# Minibinder designs against an alphaproteobacterial ankyrin repeat protein

One arginine stood out at this site, a positive charge in a loop on a surface rich in acidic side chains. It belonged to the target, an ankyrin repeat domain-containing protein from Alphaproteobacteria. All structures and binding outcomes here were computed, and none was measured.

Target sequence: MTNYPDIPMTGAVMYSDTDKVRELAAKGIGLNERAPEDQATPMINAAQTDQWPVVEILMDHGADIWAHDEFGDTFAFYILDSRILRGSDEDKARLRVIEKLKARGYPFPPPDPDTVLALEKAGKWPPKVAK

Starting binder, 81 residues: SVFSKYSDPFDDAIDFVYRLTKRGFRKESVSKEKKNKKLRNKIKKELFKLFSNNKEIKISDEEFEDVLEKMFEIIKSKFEQ

Folding the sequences together gives this model.
């Protein structure tokens, strides 16, 4: 298994260690790390692996909601396509993240990766609504 | 092999990765090479989660890569249908 010595928040997310995520987030450590392989942030990795309580922790501590990886994937693109049990605490975290994104003016449905890349190339990502 | 011994968790992972990746592959602008890299990367992430959550499953680096390649071929064949 891959070791993450230089990206400790990414390591905590990939090993599903929510307590470590809380610890690092409280210290402001690693919120916007970029994994060398794909440039994913910890929050992108958490969303892609259906860890919505982790996404909420990172978002609440100021992780960049507009970040995308090298493919244009944002964490928000995955928020509507989850396999977790409906009504679980994990699902409730996902629903709270949706409401927090809407409150911040995040576009819904979240744009697909090609749209994000095209908008960034045009100087329009993030959108100005985030004022 | 590890893949055949633990087929149910891998079937769930295959379905999840296929569904997740399918949404991202609808645009013409994405090259086959880039689609393959994206797919392998998502499989790797799901495998890390699976083995982190199932520590009783011991896996070598070689076995990990074998599973990754098998999942990649299965999921890729679904896109080529």
């Amino acid at each position: 298994m891959t070791n993450y010595p230089d990206i400790p928040m990414t390591g905590a997310v990939m090993y599903s260690d929510t307590d470590k995520v809380r610890e690092l987030a409280a210290k402001g450590i690693g919120l916007n790390e970029r994994a060398p392989e794909d440039q994913a942030t910890p929050m992108i990795n958490a969303a892609q692996t259906d860890q919505w309580p982790v996404v909420e922790i990172l978002m609440d501590h100021g992780a960049d909601i507009w970040a995308h990886d090298e493919f244009g994937d944002t964490f928000a693109f995955y928020i509507l396509d989850s396999r977790i049990l409906r009504g679980s605490d994990e699902d409730k975290a996902r629903l709270r993240v949706i409401e927090k994104l809407k409150a911040r003016g995040y576009p819904f449905p979240p744009p697909d990766p090609d749209t994000v890349l095209a908008l960034e190339k045009a100087g329009k990502w993030p959108p100005k609504v985030a004022k | 092999s590890v893949f055949s011994k633990y087929s149910d968790p891998f079937d769930d992972a295959i379905d999840f990765v296929y569904r997740l990746t399918k949404r991202g592959f609808r645009k013409e602008s994405v090259s086959k090479e880039k689609k393959n890299k994206k797919l392998r990367n998502k499989i790797k992430k799901e495998l890390f989660k699976l083995f982190s959550n199932n520590k009783e499953i011991k896996i070598s680096d070689e076995e990990f890569e074998d599973v990754l390649e098998k999942m990649f071929e299965i999921i890729k064949s679904k896109f080529e249908q």

The arginine was the target's R83. The binder met the site mainly through helices 1 and 2, while helix 3 reached the target's first residue, M1. Each design was made from, and compared with, the best so far, called the working design. Edited positions always refer to the binder.

## Helix 2 beside the target's T49 and D50

Design 1 changed K to R at position 49 in helix 2. The lysine had rested on the target's T49 and hydrogen-bonded to its backbone, close to the like charge of R83. The variant was predicted to bind more tightly than the start and became the working design. The arginine lay against the target's T49, D50 and R83 and formed a salt bridge with D50. Its longer reach to that acid probably outweighed the remaining repulsion.

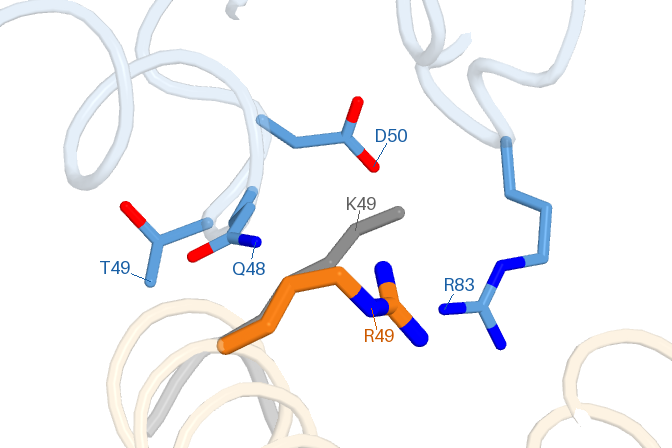
K to R at position 49 near the target's Q48, T49, D50 and R83, with the old binder laid onto the new pose, the old side chain gray, the new one orange and target residues blue. Throughout, dashed lines are the polar contacts of just the one model drawn; the text goes by what most predictions agree on, which may be fewer bonds.

## The central loops and the flanking helix 1

Design 2 combined F to W at position 3, R to A at position 26 and N to I at position 41. Binder F3 had no stable contact, R26 paired with the target's D112, and N41 hydrogen-bonded to the target's D38 and touched F71. Predicted binding was about unchanged, and the edits were set aside. Binder W3 and A26 made no lasting contact, while I41 packed against the target's E37, D38 and F71. That packing may have offset the lost polar bonds.

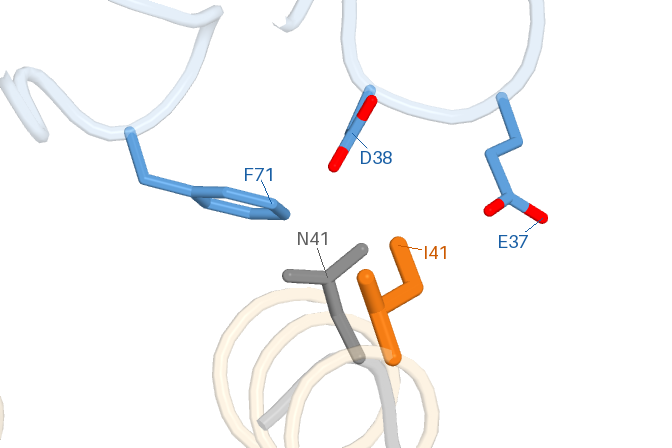
N to I at position 41, with the target's E37, D38 and F71.

Design 3 made the edits R to K at positions 23 and 26, N to F at position 41 and K to T at position 45. The arginines had formed salt bridges with the target's D81 and D112, respectively. Binder N41 had met the target's D38 and F71, and K45 had bonded to its D38, N45 and Q48. This binder was computed to bind far more weakly and was dropped. It had no reliable pose, so the loss could not be traced to one edit.

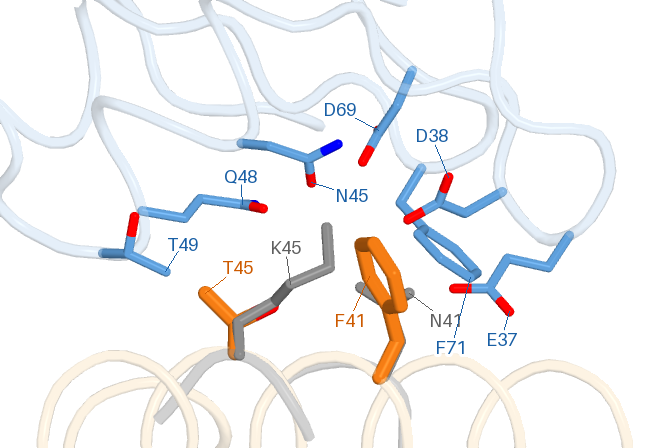
K to T at position 45 and N to F at position 41, laid onto the earlier pose near the target's D38, N45, Q48 and F71.

Design 4 carried F to Q at position 16, K to Y at position 34, K to L at position 44 and R to Y at position 49. Binder F16 had leaned on the target's R83, K34 on F71, and R49 on T49, D50 and R83, while K44 had bonded to T2 and E37. In the prediction it fell far short of the working design and was discarded. The binder docked differently, with Y34 over by the target's M14, D38 and N45. Binder Q16 only grazed the target's R83, Y49 packed against it, and L44 had no partner. Losing the salt bridges at 44 and 49 may have helped unseat it.

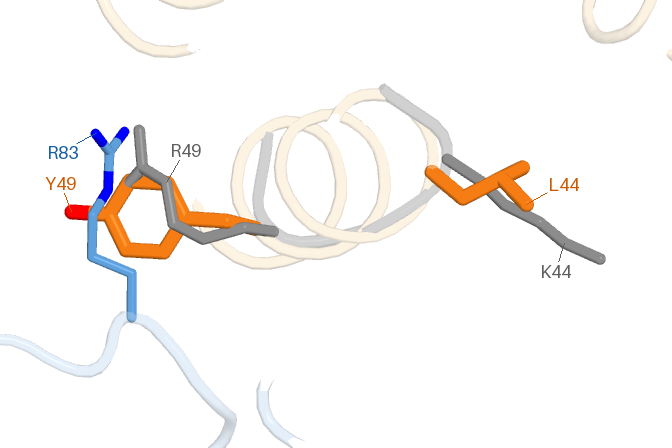
R to Y at position 49 and K to L at position 44, with the target's R83 and the old binder laid onto the new pose.

Design 5 changed F to Y at position 16, G to I at position 24, N to K at position 41 and S to K at position 52. In that order, the old residues had packed against the target's R83, brushed D114, met D38 and F71, and hydrogen-bonded to S16. The variant was expected to bind far less tightly and was not kept. Binder Y16 still met the target's R83 and K41 paired with D38, but I24 had no steady partner and K52 hardly reached S16 and Q51. The pose shifted and binder D61 lost the target's M1, so the new salt bridge was apparently too little compensation.

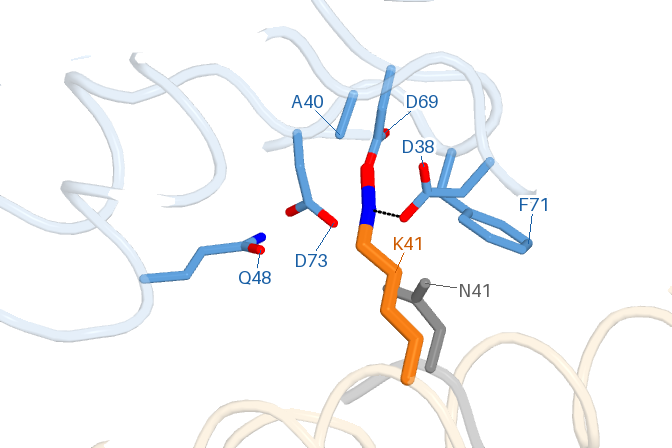
N to K at position 41, with the target's D38, D69, F71 and D73.

## Helix 3 and the target's N-terminus

Design 6 changed D to F at position 61, where the aspartate had touched the target's M1 and hydrogen-bonded to its backbone. Predicted binding was far poorer, and the edit was dropped. No dependable pose emerged. Phenylalanine could not supply that hydrogen bond, a plausible cause.

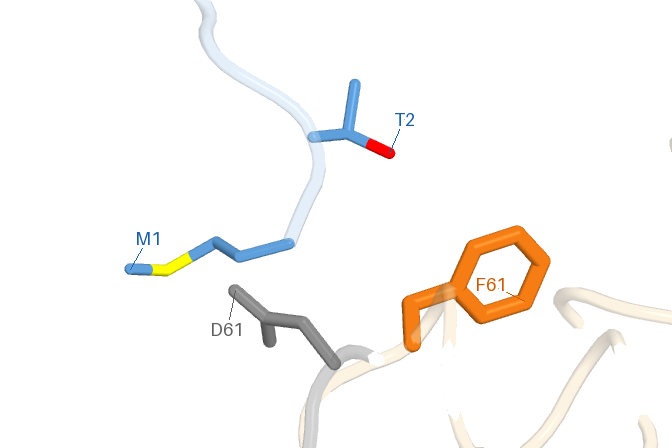
D to F at position 61, laid onto the earlier pose beside the target's M1 and T2.

Design 7 replaced the same M1-bound aspartate, with D to Y at position 61. This binder was modelled as binding more weakly and was also left behind. The tyrosine only skimmed the target's M1. Both rings removed the backbone bond, suggesting that a small, polar acceptor suited this spot better than bulk.

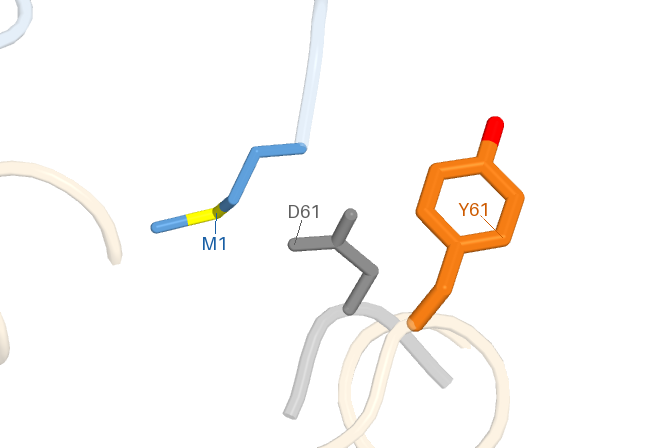
D to Y at position 61, with the target's M1.

## The long face of helix 2 and the target's R83

Design 8 joined F to Y at position 16, N to I at position 41 and S to I at position 52. The old residues had met, respectively, the target's R83, its D38 and F71, and its S16. The variant outperformed the working design in predicted binding and replaced it. Binder Y16 stayed against the target's R83, I41 covered E37, D38 and F71, and I52 packed against S16 and Q51. Broader nonpolar packing may have repaid the lost hydrogen bonds, though no edit was tested alone.

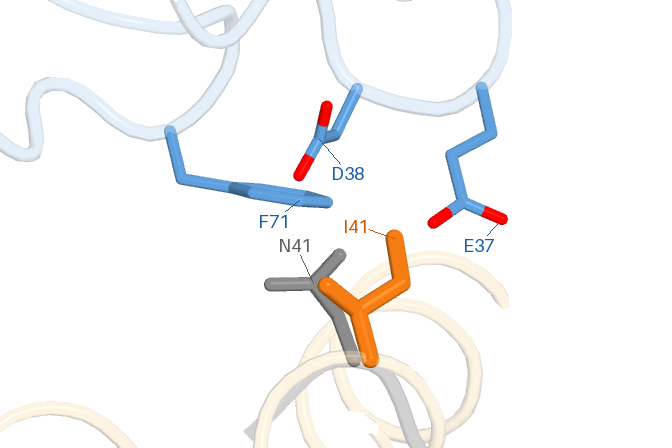
N to I at position 41 against the target's E37, D38 and F71.

Design 9 changed K to R at position 42. The lysine had formed a salt bridge with the target's D73 and a hydrogen bond with Y78. The variant was expected to bind about as well as the working design, which stayed as it was. The arginine merely brushed the target's Q48 and Y78. The contacts did not explain why losing both bonds cost so little.

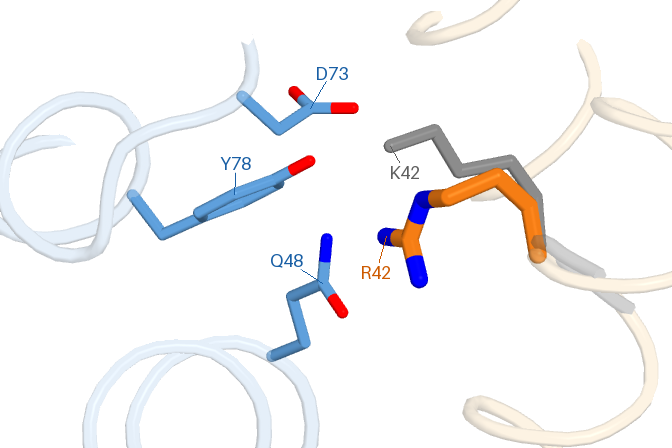
K to R at position 42, with the target's Q48, D73 and Y78.

Design 10 made the edits K to Y at position 37, K to L at position 38, F to D at position 48 and I to V at position 52. Both lysines had touched the target's F71, and K37 had also bonded to its E70 and the backbone of E37. Binder F48 had packed against the target's M1 and M14, and I52 against S16 and Q51. Computed binding was poorer, and the set was dropped. In a different pose, binder Y37 met the target's M14 and Y15, L38 met M14 and T49, V52 met L85, and D48 had no partner. The new nonpolar residues may have been drawn to the patch that the phenylalanine had vacated.

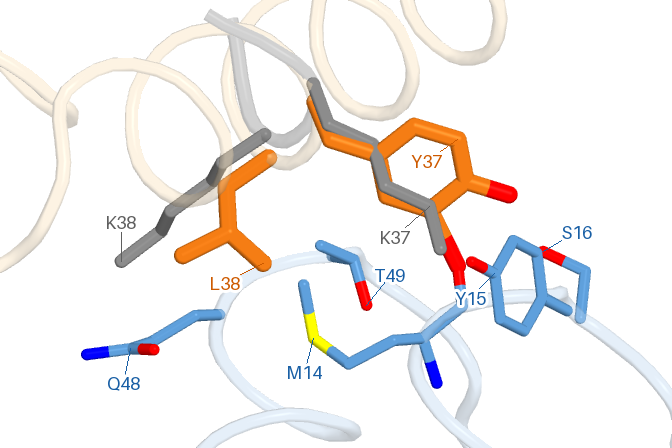
K to Y at position 37 and K to L at position 38 near the target's M14, Y15 and T49, with the old binder laid onto the new pose.

Design 11 changed K to Y at position 45, where the lysine had paired with the target's D38 and hydrogen-bonded to N45 and Q48. This binder was predicted to bind about as strongly as the working design and was not adopted. The tyrosine hydrogen-bonded to the target's D38 and N45 and also packed against M14 and Q48. Its hydroxyl and ring seemed to stand in for the charge.

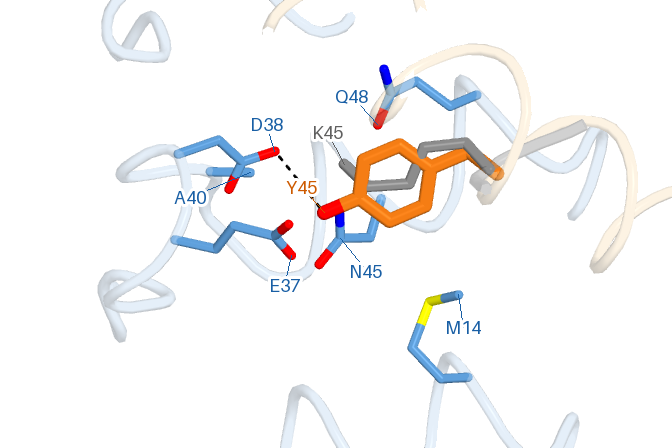
K to Y at position 45, with the target's M14, D38, N45 and Q48.

## Around the target's F71 and R83

Design 12 carried K to L at position 34 in helix 2, where the lysine had only grazed the target's F71. It fell far below the working design in predicted binding and was discarded. The leucine found no stable contact. The pose shifted, and binder R23 lost the target's F77 while R49 lost its packing on D50. The edited residue's own contacts did not explain so large a drop.

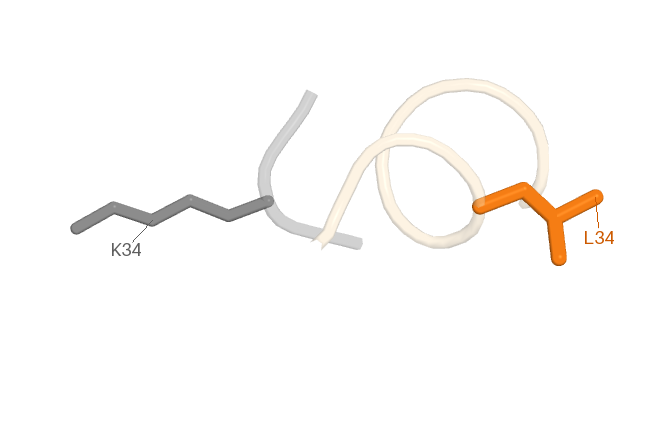
K to L at position 34, with the old binder laid onto the new pose and no target residue near enough to draw.

Design 13 changed Y to S at position 16 in helix 1, where the ring had packed against the target's R83. The variant was expected to bind less tightly, so tyrosine stayed. Serine still touched the target's R83 and gained a hydrogen bond to it. An aromatic face probably offered the flat, positive end of arginine more than a small hydroxyl could.

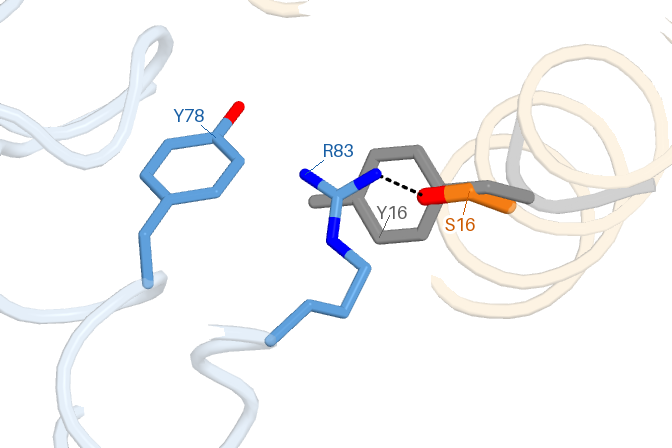
Y to S at position 16, with the target's Y78 and R83.

Design 14 changed K to R at position 38, whose lysine had rested on the target's F71. Modelled binding was essentially unchanged, and lysine was retained. The arginine kept that packing and added a salt bridge with the target's D73. Binder K42 already paired with that acid, which may have limited the benefit.

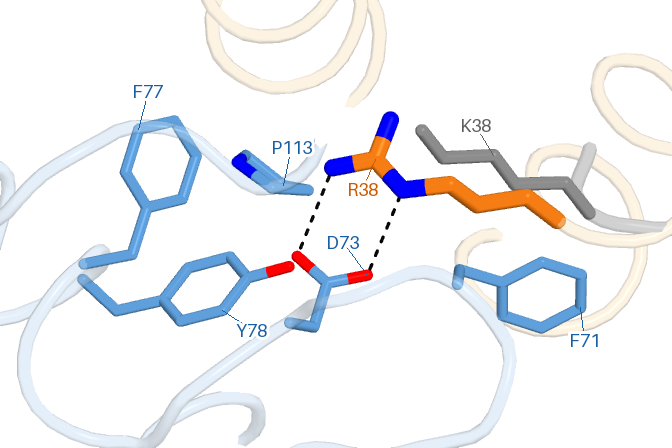
K to R at position 38, with the target's F71, D73, F77 and Y78.

Design 15 combined Y to V at position 16, K to V at position 27, K to Y at position 34 and K to R at position 37. Binder Y16 had packed against the target's R83, while K27 and K34 had skimmed D114 and F71, respectively. Binder K37 had met the target's E37, E70 and F71. This binder was computed to bind far more weakly and was dropped. The pose moved, and neither valine held a contact. Binder Y34 packed against the target's F71, which R37 gave up while keeping the polar bonds. The result fitted a preference for a ring at 16 and against a greasy residue at 34, without isolating either.

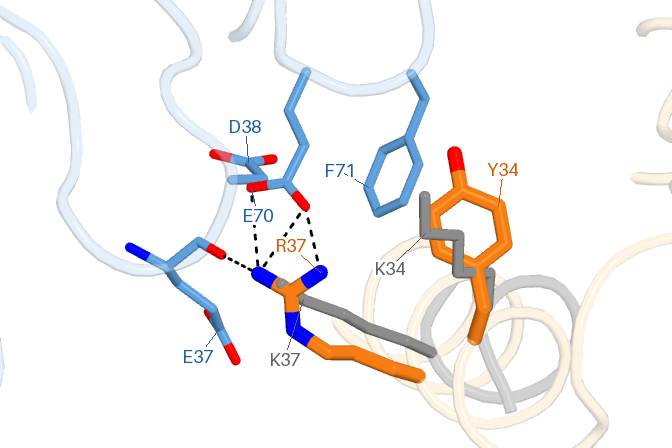
K to R at position 37 and K to Y at position 34, with the target's E37, D38, E70 and F71.

Design 16 carried K to E at position 34, replacing the lysine that had lightly touched the target's F71. It beat the working design in predicted binding and took its place. The glutamate had no steady contact, but elsewhere binder R23 traded the target's F77 and D81 for a salt bridge with D112, K27 paired with D114, and K44 hydrogen-bonded to T2. The effect was presumably indirect. An exposed acid might have steadied this lysine-rich stretch of helix in a way that leucine or tyrosine could not.

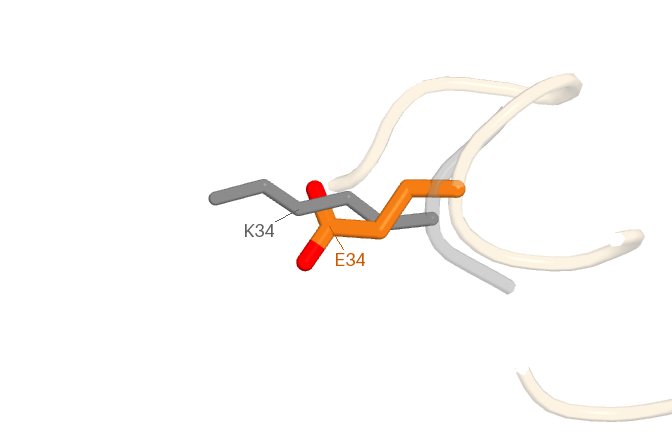
K to E at position 34, with no target residue near enough to draw.

## The end of helix 2 and the binder's outer surface

Design 17 made the edits S to K at position 7, E to P at position 28, F to Q at position 51 and N to Q at position 53. Only binder N53 had touched the target, faintly, at T49 and I84. The variant was predicted to bind more tightly and became the working design. Binder Q53 hydrogen-bonded to the backbone of the target's T49 and D50 and packed against D50, while the other new residues made no lasting contact. Glutamine's extra length offered a likely explanation, but the edits were never separated.

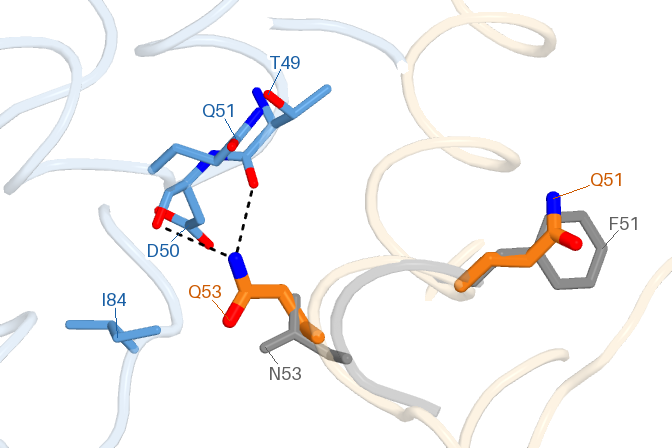
N to Q at position 53 and F to Q at position 51, with the target's T49, D50, Q51 and I84.

## The whole interface

Design 17 was the best overall, carrying the edits of designs 1, 8 and 16 along with its own. Its predicted binding was far better than that of the start, and its interface was modelled with confidence.

Final binder: SVFSKYKDPFDDAIDYVYRLTKRGFRKPSVSKEEKNKKLRIKIKKELFRLQIQNKEIKISDEEFEDVLEKMFEIIKSKFEQ

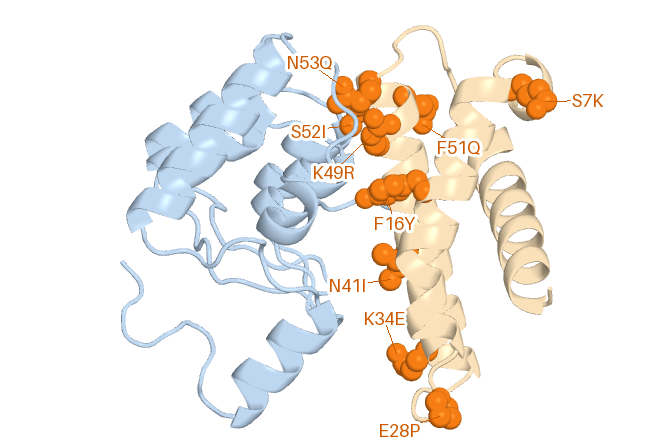
The final complex, with the target pale blue, the binder pale orange and side chains that differ from the start as orange spheres.

The predictions favored a binder whose helix 2 answered the target's acids with long, basic side chains. Binder K37 paired with the target's E70, K42 with D73, K44 with E37, K45 with D38 and R49 with D50, while R23 and K27 reached D112 and D114. Arginine was preferred over lysine at 49 but brought no gain at 38 or 42, and tyrosine served about as well as lysine at 45.

At the target's R83, the predictions favored an aromatic residue at binder position 16, accompanied in the final design by salt bridges from binder D12 and E46. Nonpolar packing came from binder L20 on the target's Y78, I41 on D38 and F71, F48 on M14 and Y15, I52 on S16, T49 and Q51, and F64 on M1. Binder Q53 added backbone hydrogen bonds, though it and the isoleucines were only tested alongside other edits.

The predictions favored glutamate at binder position 34 and aspartate at 61. The clearest things to avoid were leucine at 34, an aromatic ring at 61 and serine in place of the ring at 16. Designs that removed several charged contacts at once also tended to lose their pose and their predicted binding.